Researcher: The target is a DUF1311 domain-containing protein from Pseudomonas fluorescens: MHGRLYLSALLLAGPALASEPSRYSYDEAPTDGYMYAVRYQQAKLACESLPDDLEADYAKAMRLTKEASPKFERTYAKGLTANIRWRKPATSEDQQQECEQSQHALRVTVNLARQWFPGGW

The starting nanobody, numbered sequentially along its chain, is: QVQLVESGGGLVRPGGSLRLSCAASGSINDIYVMGWYRQAPGKQRELVARIFPDNFTDYADSVKGRFTISRDNAKNAVYLQMNSLKPEDTAVYYCNASSVFPPALDYWGQGTQVTVSS

Modeller: All structures and outcomes here are computed rather than measured, with each effect judged by comparing predicted interfaces.

Researcher: Would F52Y, in the binder's CDR2, be a gain or a loss for binding?

Modeller: A predicted gain. Phe52 rests against the target's Asp32 and Tyr34. Tyrosine keeps both contacts and adds a hydrogen bond to Asp32, so its hydroxyl probably supplies a polar partner without sacrificing the ring's fit. Binder Val33 also picks up target Tyr34, while framework Arg45 and Leu47 reach target Pro21 and Glu28. This mutant becomes the current lead.

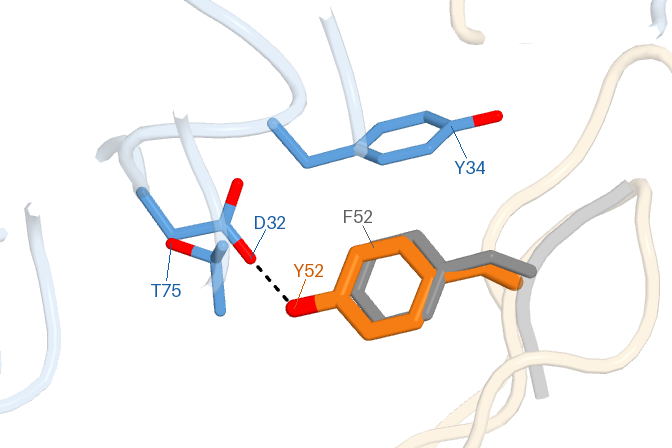
F52Y, with the old side chain in gray, the new one in orange, and target Asp32, Tyr34 and Thr75 in blue. Only one of the repeated predictions is pictured each time, with dashes for its possible hydrogen bonds; the discussion ignores those that don't recur across predictions.

Researcher: Is binding diminished by S98L, in CDR3?

Modeller: Yes, it is predicted to be diminished. Ser98 only grazes the target's Met35, whereas leucine packs against it. But the binder shifts, and although its Tyr32 gains target Ile84, its Leu47 leaves target Glu28 and its Asp54 loses a hydrogen bond to the backbone of target Asn83. Fitting the extra bulk may cost more than it returns.

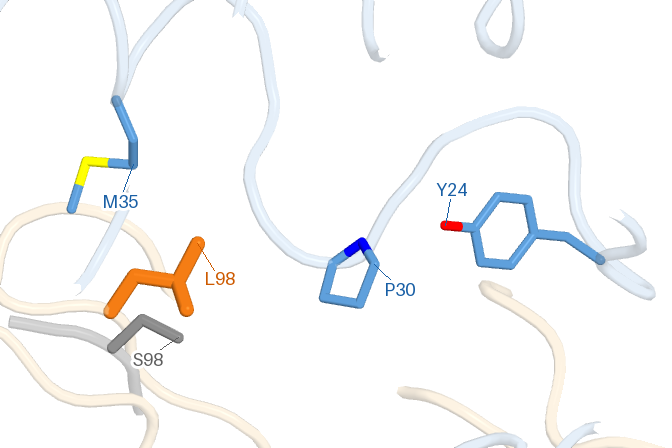
S98L, with target Tyr24, Pro30 and Met35.

Researcher: Does Y52R/V100L, spanning CDR2 and CDR3, hold the target more firmly than the current lead does?

Modeller: No, far less firmly, by prediction. In the lead, Tyr52 engages target Asp32 and Tyr34, while Val100 touches target Val38 and hydrogen-bonds through its backbone to target Arg39. The mutant cannot be placed reliably on the target, so there are no new contacts to interpret, and neither mutation can be blamed alone.

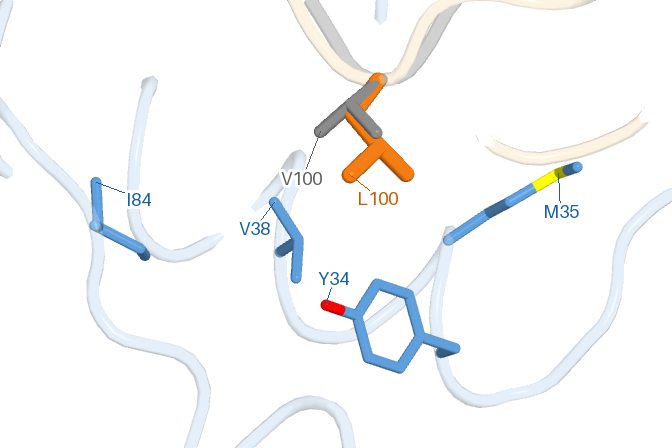
V100L, with target Tyr34, Met35, Val38 and Ile84.

Researcher: Is F56M, in CDR2, likely to harm binding?

Modeller: Yes, it is expected to be harmful. Phe56 lies against the target's Arg74 and Lys78. Methionine keeps Lys78 but trades Arg74 for Thr75. The binder moves, gaining a contact with target Tyr26 but losing those with Pro21, Glu28 and the Asn83 backbone. A flat ring may suit the long hydrocarbon stems of these basic residues better than a flexible chain does.

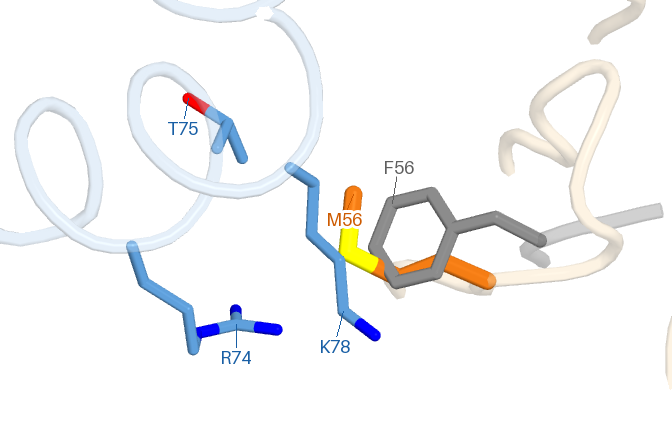
F56M, with target Arg74, Thr75 and Lys78.

Researcher: Would P102Y, in CDR3, be a gain or a loss?

Modeller: A large predicted gain. Pro102 contacts the target's Gln101 and Ala105, and its backbone hydrogen-bonds to target Arg87. Tyrosine packs against Arg87 and Gln101 and hydrogen-bonds to both Arg87 and target Glu98. Its reach and hydroxyl seem well matched to this charged patch. As the binder resettles, a few contacts outside CDR3 go, but its Val100, Phe101 and Pro103 gain packing with target Tyr34, Val38 and Arg39, respectively. The current lead is now F52Y/P102Y.

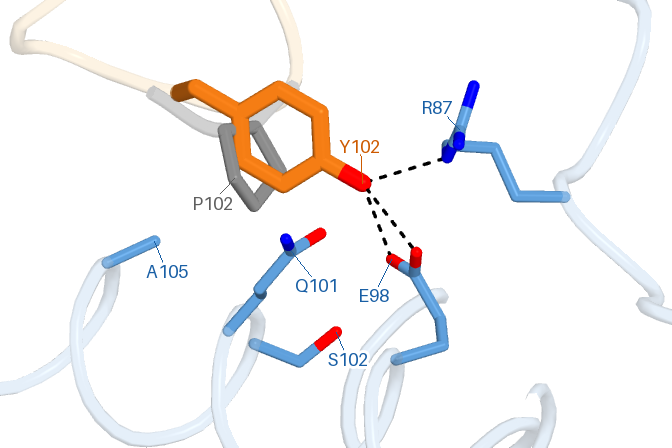
P102Y, with target Arg87, Glu98, Gln101, Ser102 and Ala105.

Researcher: Is binding diminished in the D30S/S98D mutant, which alters CDR1 and CDR3?

Modeller: Yes, modelled binding is diminished. Asp30 leans on the target's Arg85, while serine there finds no lasting partner. Asp98 presses on target Met35, the binder shifts, and its Tyr102 loses the bond to target Glu98. The two effects cannot be separated, though both larger residues at position 98 accompany a shift and a loss, suggesting that space there is limited.

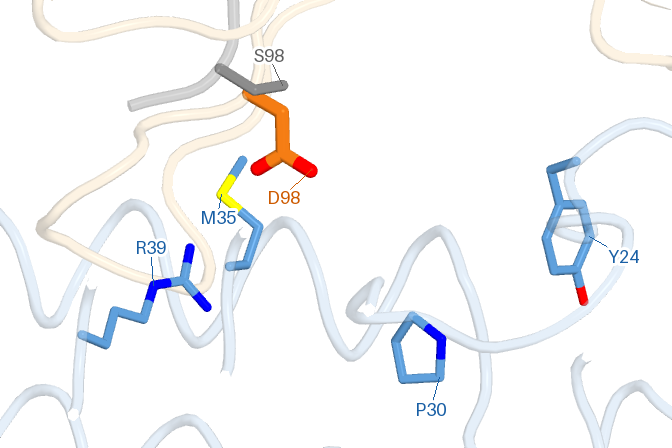
S98D, with target Tyr24, Pro30, Met35 and Arg39.

Researcher: Does T57R/D58Q, in CDR2, leave the target more firmly bound?

Modeller: No, about as firmly in the predictions, so the current lead stays. Thr57's backbone hydrogen-bonds to target Arg74, and Asp58 forms salt bridges with target Lys71 and Arg74. In the shifted mutant, Arg57 has no stable contact and Gln58 only brushes target Asp32, Lys71 and Thr75. Those polar links may add little overall, perhaps because water competes for them.

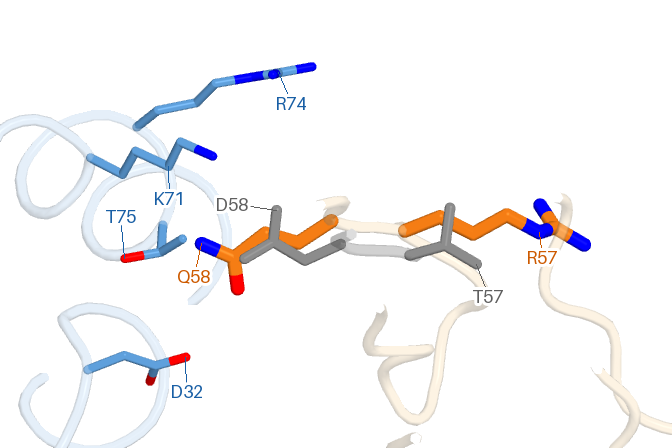
T57R/D58Q, with target Asp32, Lys71, Arg74 and Thr75.

Researcher: Is P103Y, in CDR3, likely to be harmful?

Modeller: Yes, it is predicted to be very harmful. Pro103 nestles against the target's Arg39, Ala105 and Val108. Tyrosine merely skims Arg39, and the binder moves, taking its Asp30 off target Arg85. A compact proline probably fits between these helices, and shapes the loop, in a way a large aromatic cannot.

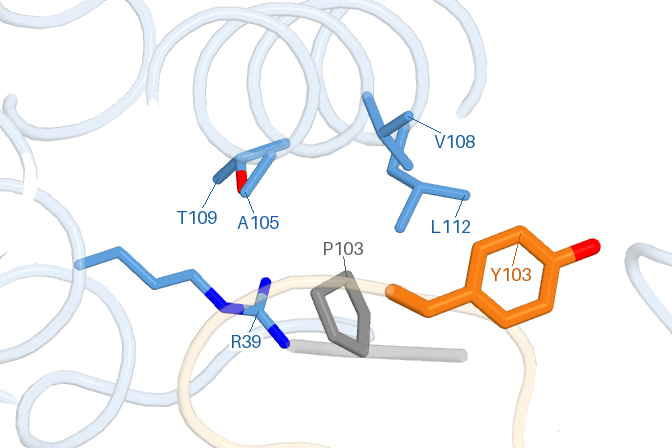
P103Y, with target Arg39, Ala105, Val108, Thr109 and Leu112.

Researcher: Would T57V/F101D, in CDR2 and CDR3, be a gain or a loss?

Modeller: A large computed loss. Phe101 sits among the target's Val38, Gln42, Ile84, Trp86 and Arg87. Aspartate keeps only Gln42 and brings its negative charge near target Glu98. Val57 lacks the backbone bond to target Arg74, and the binder shifts, its Pro53 leaving target Ile84. Removing the ring from a largely hydrophobic site is the likelier cause, since T57R/D58Q tolerates losing that bond, but F101D is not tested alone.

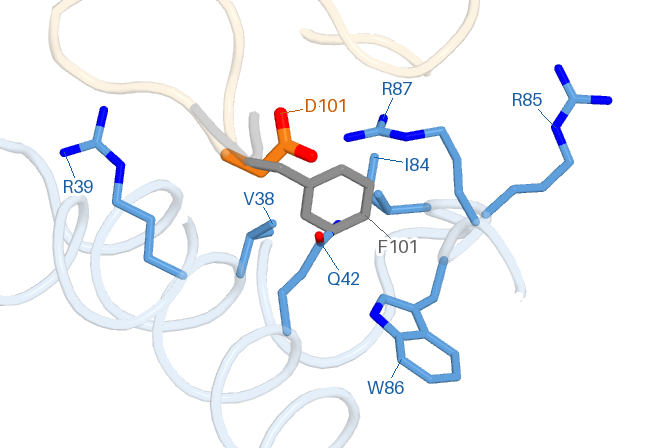
F101D, with target Val38, Arg39, Gln42, Ile84, Arg85, Trp86 and Arg87.

Researcher: Is binding diminished by D54E/Y59P, both in CDR2?

Modeller: No, it is predicted to be enhanced. Glu54 keeps aspartate's bond to the backbone of target Asn83, adds a hydrogen bond to target Tyr34, and packs against the target's Tyr34, Ala82 and Asn83. Pro59 loses tyrosine's backbone bond to target Lys71. Binder Val33 gains target Tyr34, as does binder Phe56, which leaves target Arg74 and Thr75. Binder Ile31 replaces Asp30 against target Arg85. Glutamate's extra reach is a plausible explanation, though neither mutation is isolated. Both join the current lead.

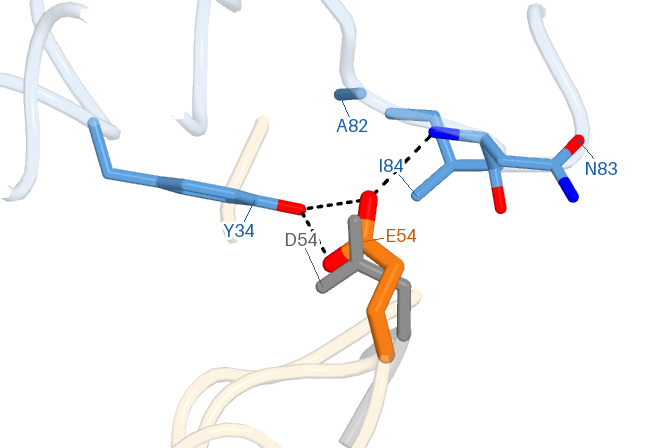
D54E, with target Tyr34, Ala82, Asn83 and Ile84.

Researcher: Does D106Q, in CDR3, hold the target more firmly than this lead?

Modeller: No, about as firmly, as modelled. Neither aspartate nor glutamine makes a persistent target contact here. Binder Arg45 gains a backbone bond to target Ser25, and binder Asp58 a salt bridge to target Lys71, without evident benefit. The mutation is not kept.

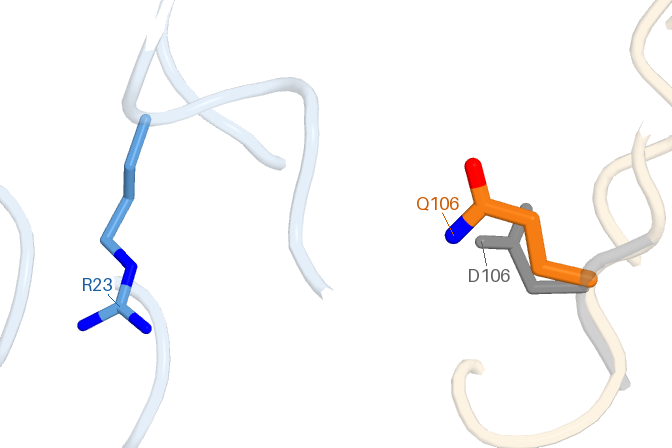
D106Q, with target Arg23.

Researcher: Is F56I/D106Y, in CDR2 and CDR3, likely to harm binding?

Modeller: Yes, the expected harm is large. Phe56 touches the target's Tyr34 and Lys78, but isoleucine reaches only Lys78. Binder Glu54 also loses its hold on Tyr34, and binder Thr57 its bond to target Arg74. Tyr106, like the aspartate, has no settled partner. Together with F56M, this points to the missing ring at 56, although D106Y may contribute.

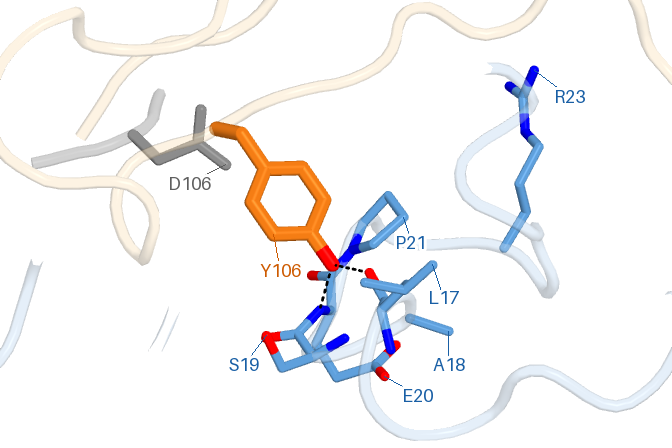
D106Y, with target Leu17, Ala18, Ser19, Glu20, Pro21 and Arg23.

Researcher: Would N29D, in CDR1, be a gain or a loss?

Modeller: Neither, by prediction. Asparagine and aspartate both make only glancing contact with the target's Arg87. The added charge forms no salt bridge, probably because it sits too far toward the edge. The current lead is unchanged.

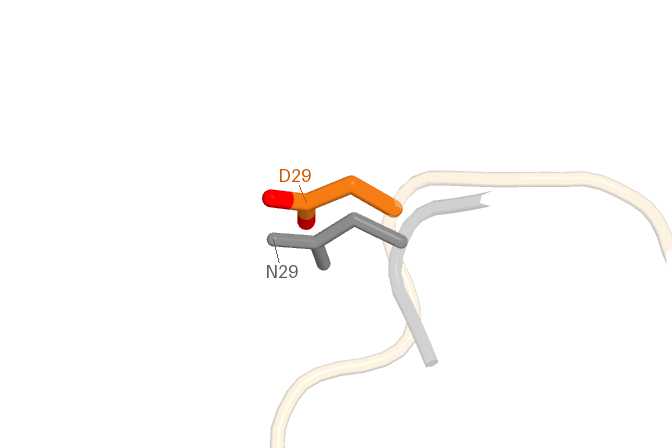
N29D, with no target residue near enough to be drawn.

Researcher: Is binding diminished by S99G, in CDR3?

Modeller: Yes, predicted binding is greatly diminished. Glycine retains serine's backbone hydrogen bond to target Arg39, and the only loss is binder Thr57's bond to target Arg74. The contacts do not explain so large a drop. Glycine may make the loop too flexible.

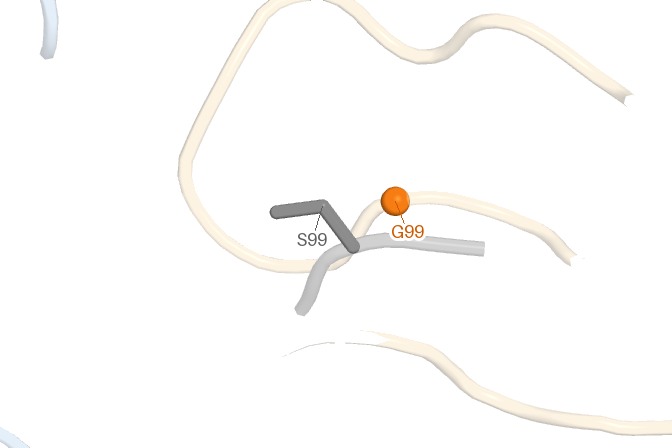
S99G, with no target residue within drawing range.

Researcher: Does S99D, at the same position, leave the target more firmly bound than the current lead does?

Modeller: No, far less firmly in the predictions. The backbone bond to target Arg39 survives again, but the binder shifts. Despite a new salt bridge to target Lys71, its Ile31, Leu47 and Pro53 come away from target Arg85, Glu28 and Ile84. Since both removing and enlarging the side chain fare badly, serine may help set the shape of CDR3.

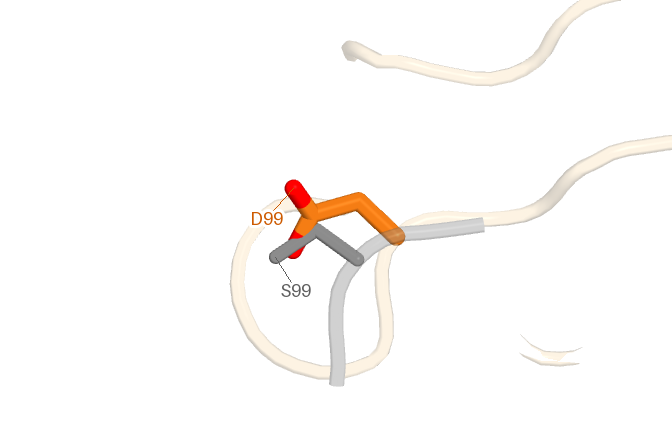
S99D, with no target residue close enough to show.

Researcher: Is P53E, in CDR2, likely to be harmful?

Modeller: Yes, it is predicted to be severely harmful. Pro53 lies against the target's Tyr34 and Ile84. Glutamate instead contacts target Ala82 and Asn83 and hydrogen-bonds to the backbone of Asn83 and Ile84. The binder shifts, and its Glu54 abandons Tyr34 for a salt bridge with target Lys78. The new polar links apparently cannot replace the close fit around Tyr34.

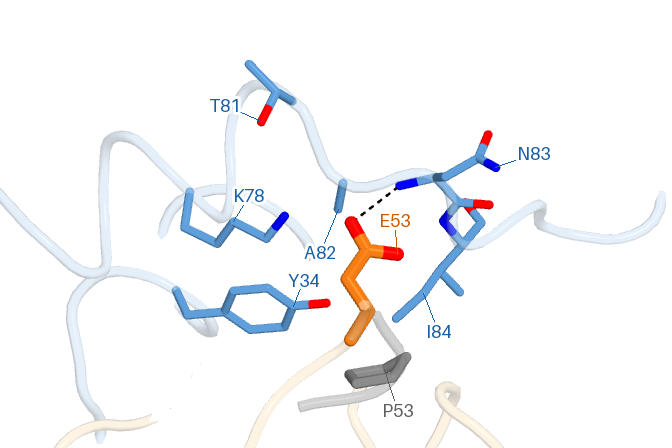
P53E, with target Tyr34, Lys78, Thr81, Ala82, Asn83 and Ile84.

Researcher: Would P53S be a gain or a loss?

Modeller: A predicted loss. Serine hydrogen-bonds to target Tyr34 but gives up proline's packing there and on target Ile84. CDR1 rearranges its contacts around target Arg85, and binder Glu54 again loses Tyr34. Both replacements suggest that proline provides a nonpolar surface while positioning its neighbor.

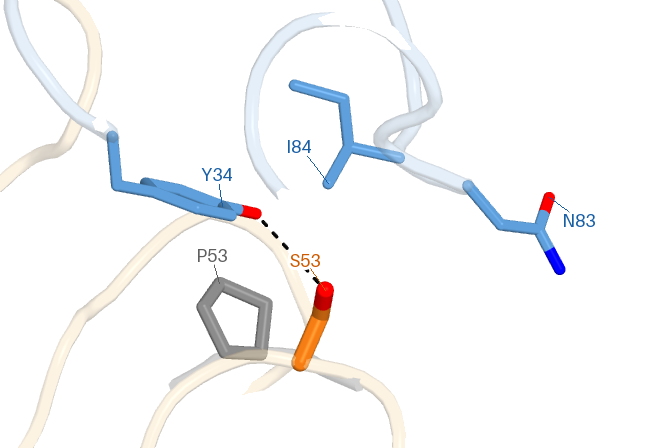
P53S, with target Tyr34, Asn83 and Ile84.

Researcher: Which design is best overall?

Modeller: F52Y/D54E/Y59P/P102Y, which has a confidently modelled interface and is predicted to bind far better than the starting nanobody. Its sequence is: QVQLVESGGGLVRPGGSLRLSCAASGSINDIYVMGWYRQAPGKQRELVARIYPENFTDPADSVKGRFTISRDNAKNAVYLQMNSLKPEDTAVYYCNASSVFYPALDYWGQGTQVTVSS

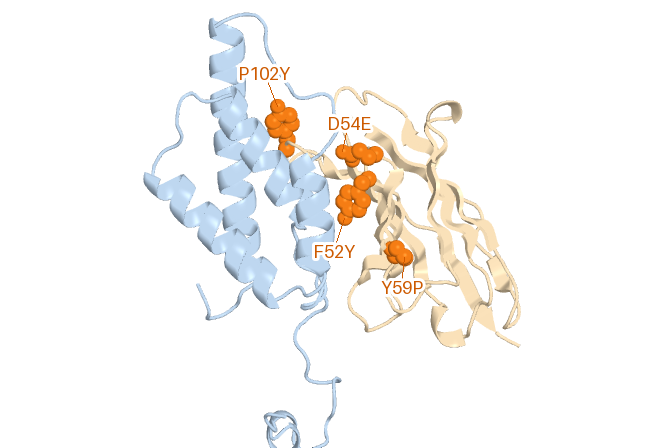
The whole final complex, with the target in pale blue, the binder in pale orange, and side chains that differ from the start as orange spheres.

Researcher: What does this target want from a binder?

Modeller: The predictions favor close packing by CDR2 and CDR3, reinforced by hydrogen bonds. In CDR2, that means tyrosine at 52 for target Asp32, and proline at 53 and an aromatic ring at 56 around target Tyr34. Glutamate at 54 reaches that same tyrosine, though its benefit is seen only alongside Y59P.

In CDR3, they favor serine at 99, probably a hydrophobic ring at 101 for target Val38, Ile84 and Trp86, tyrosine at 102 for target Arg87 and Glu98, and compact proline at 103.

They disfavor larger residues at 98 and 103, glycine or aspartate at 99, and trading packing for polar side chains at 53 and probably 101. Changing charge through N29D, T57R/D58Q or D106Q makes little predicted difference. New contacts appear most useful when they preserve the packing around the target's Tyr34 and Ile84.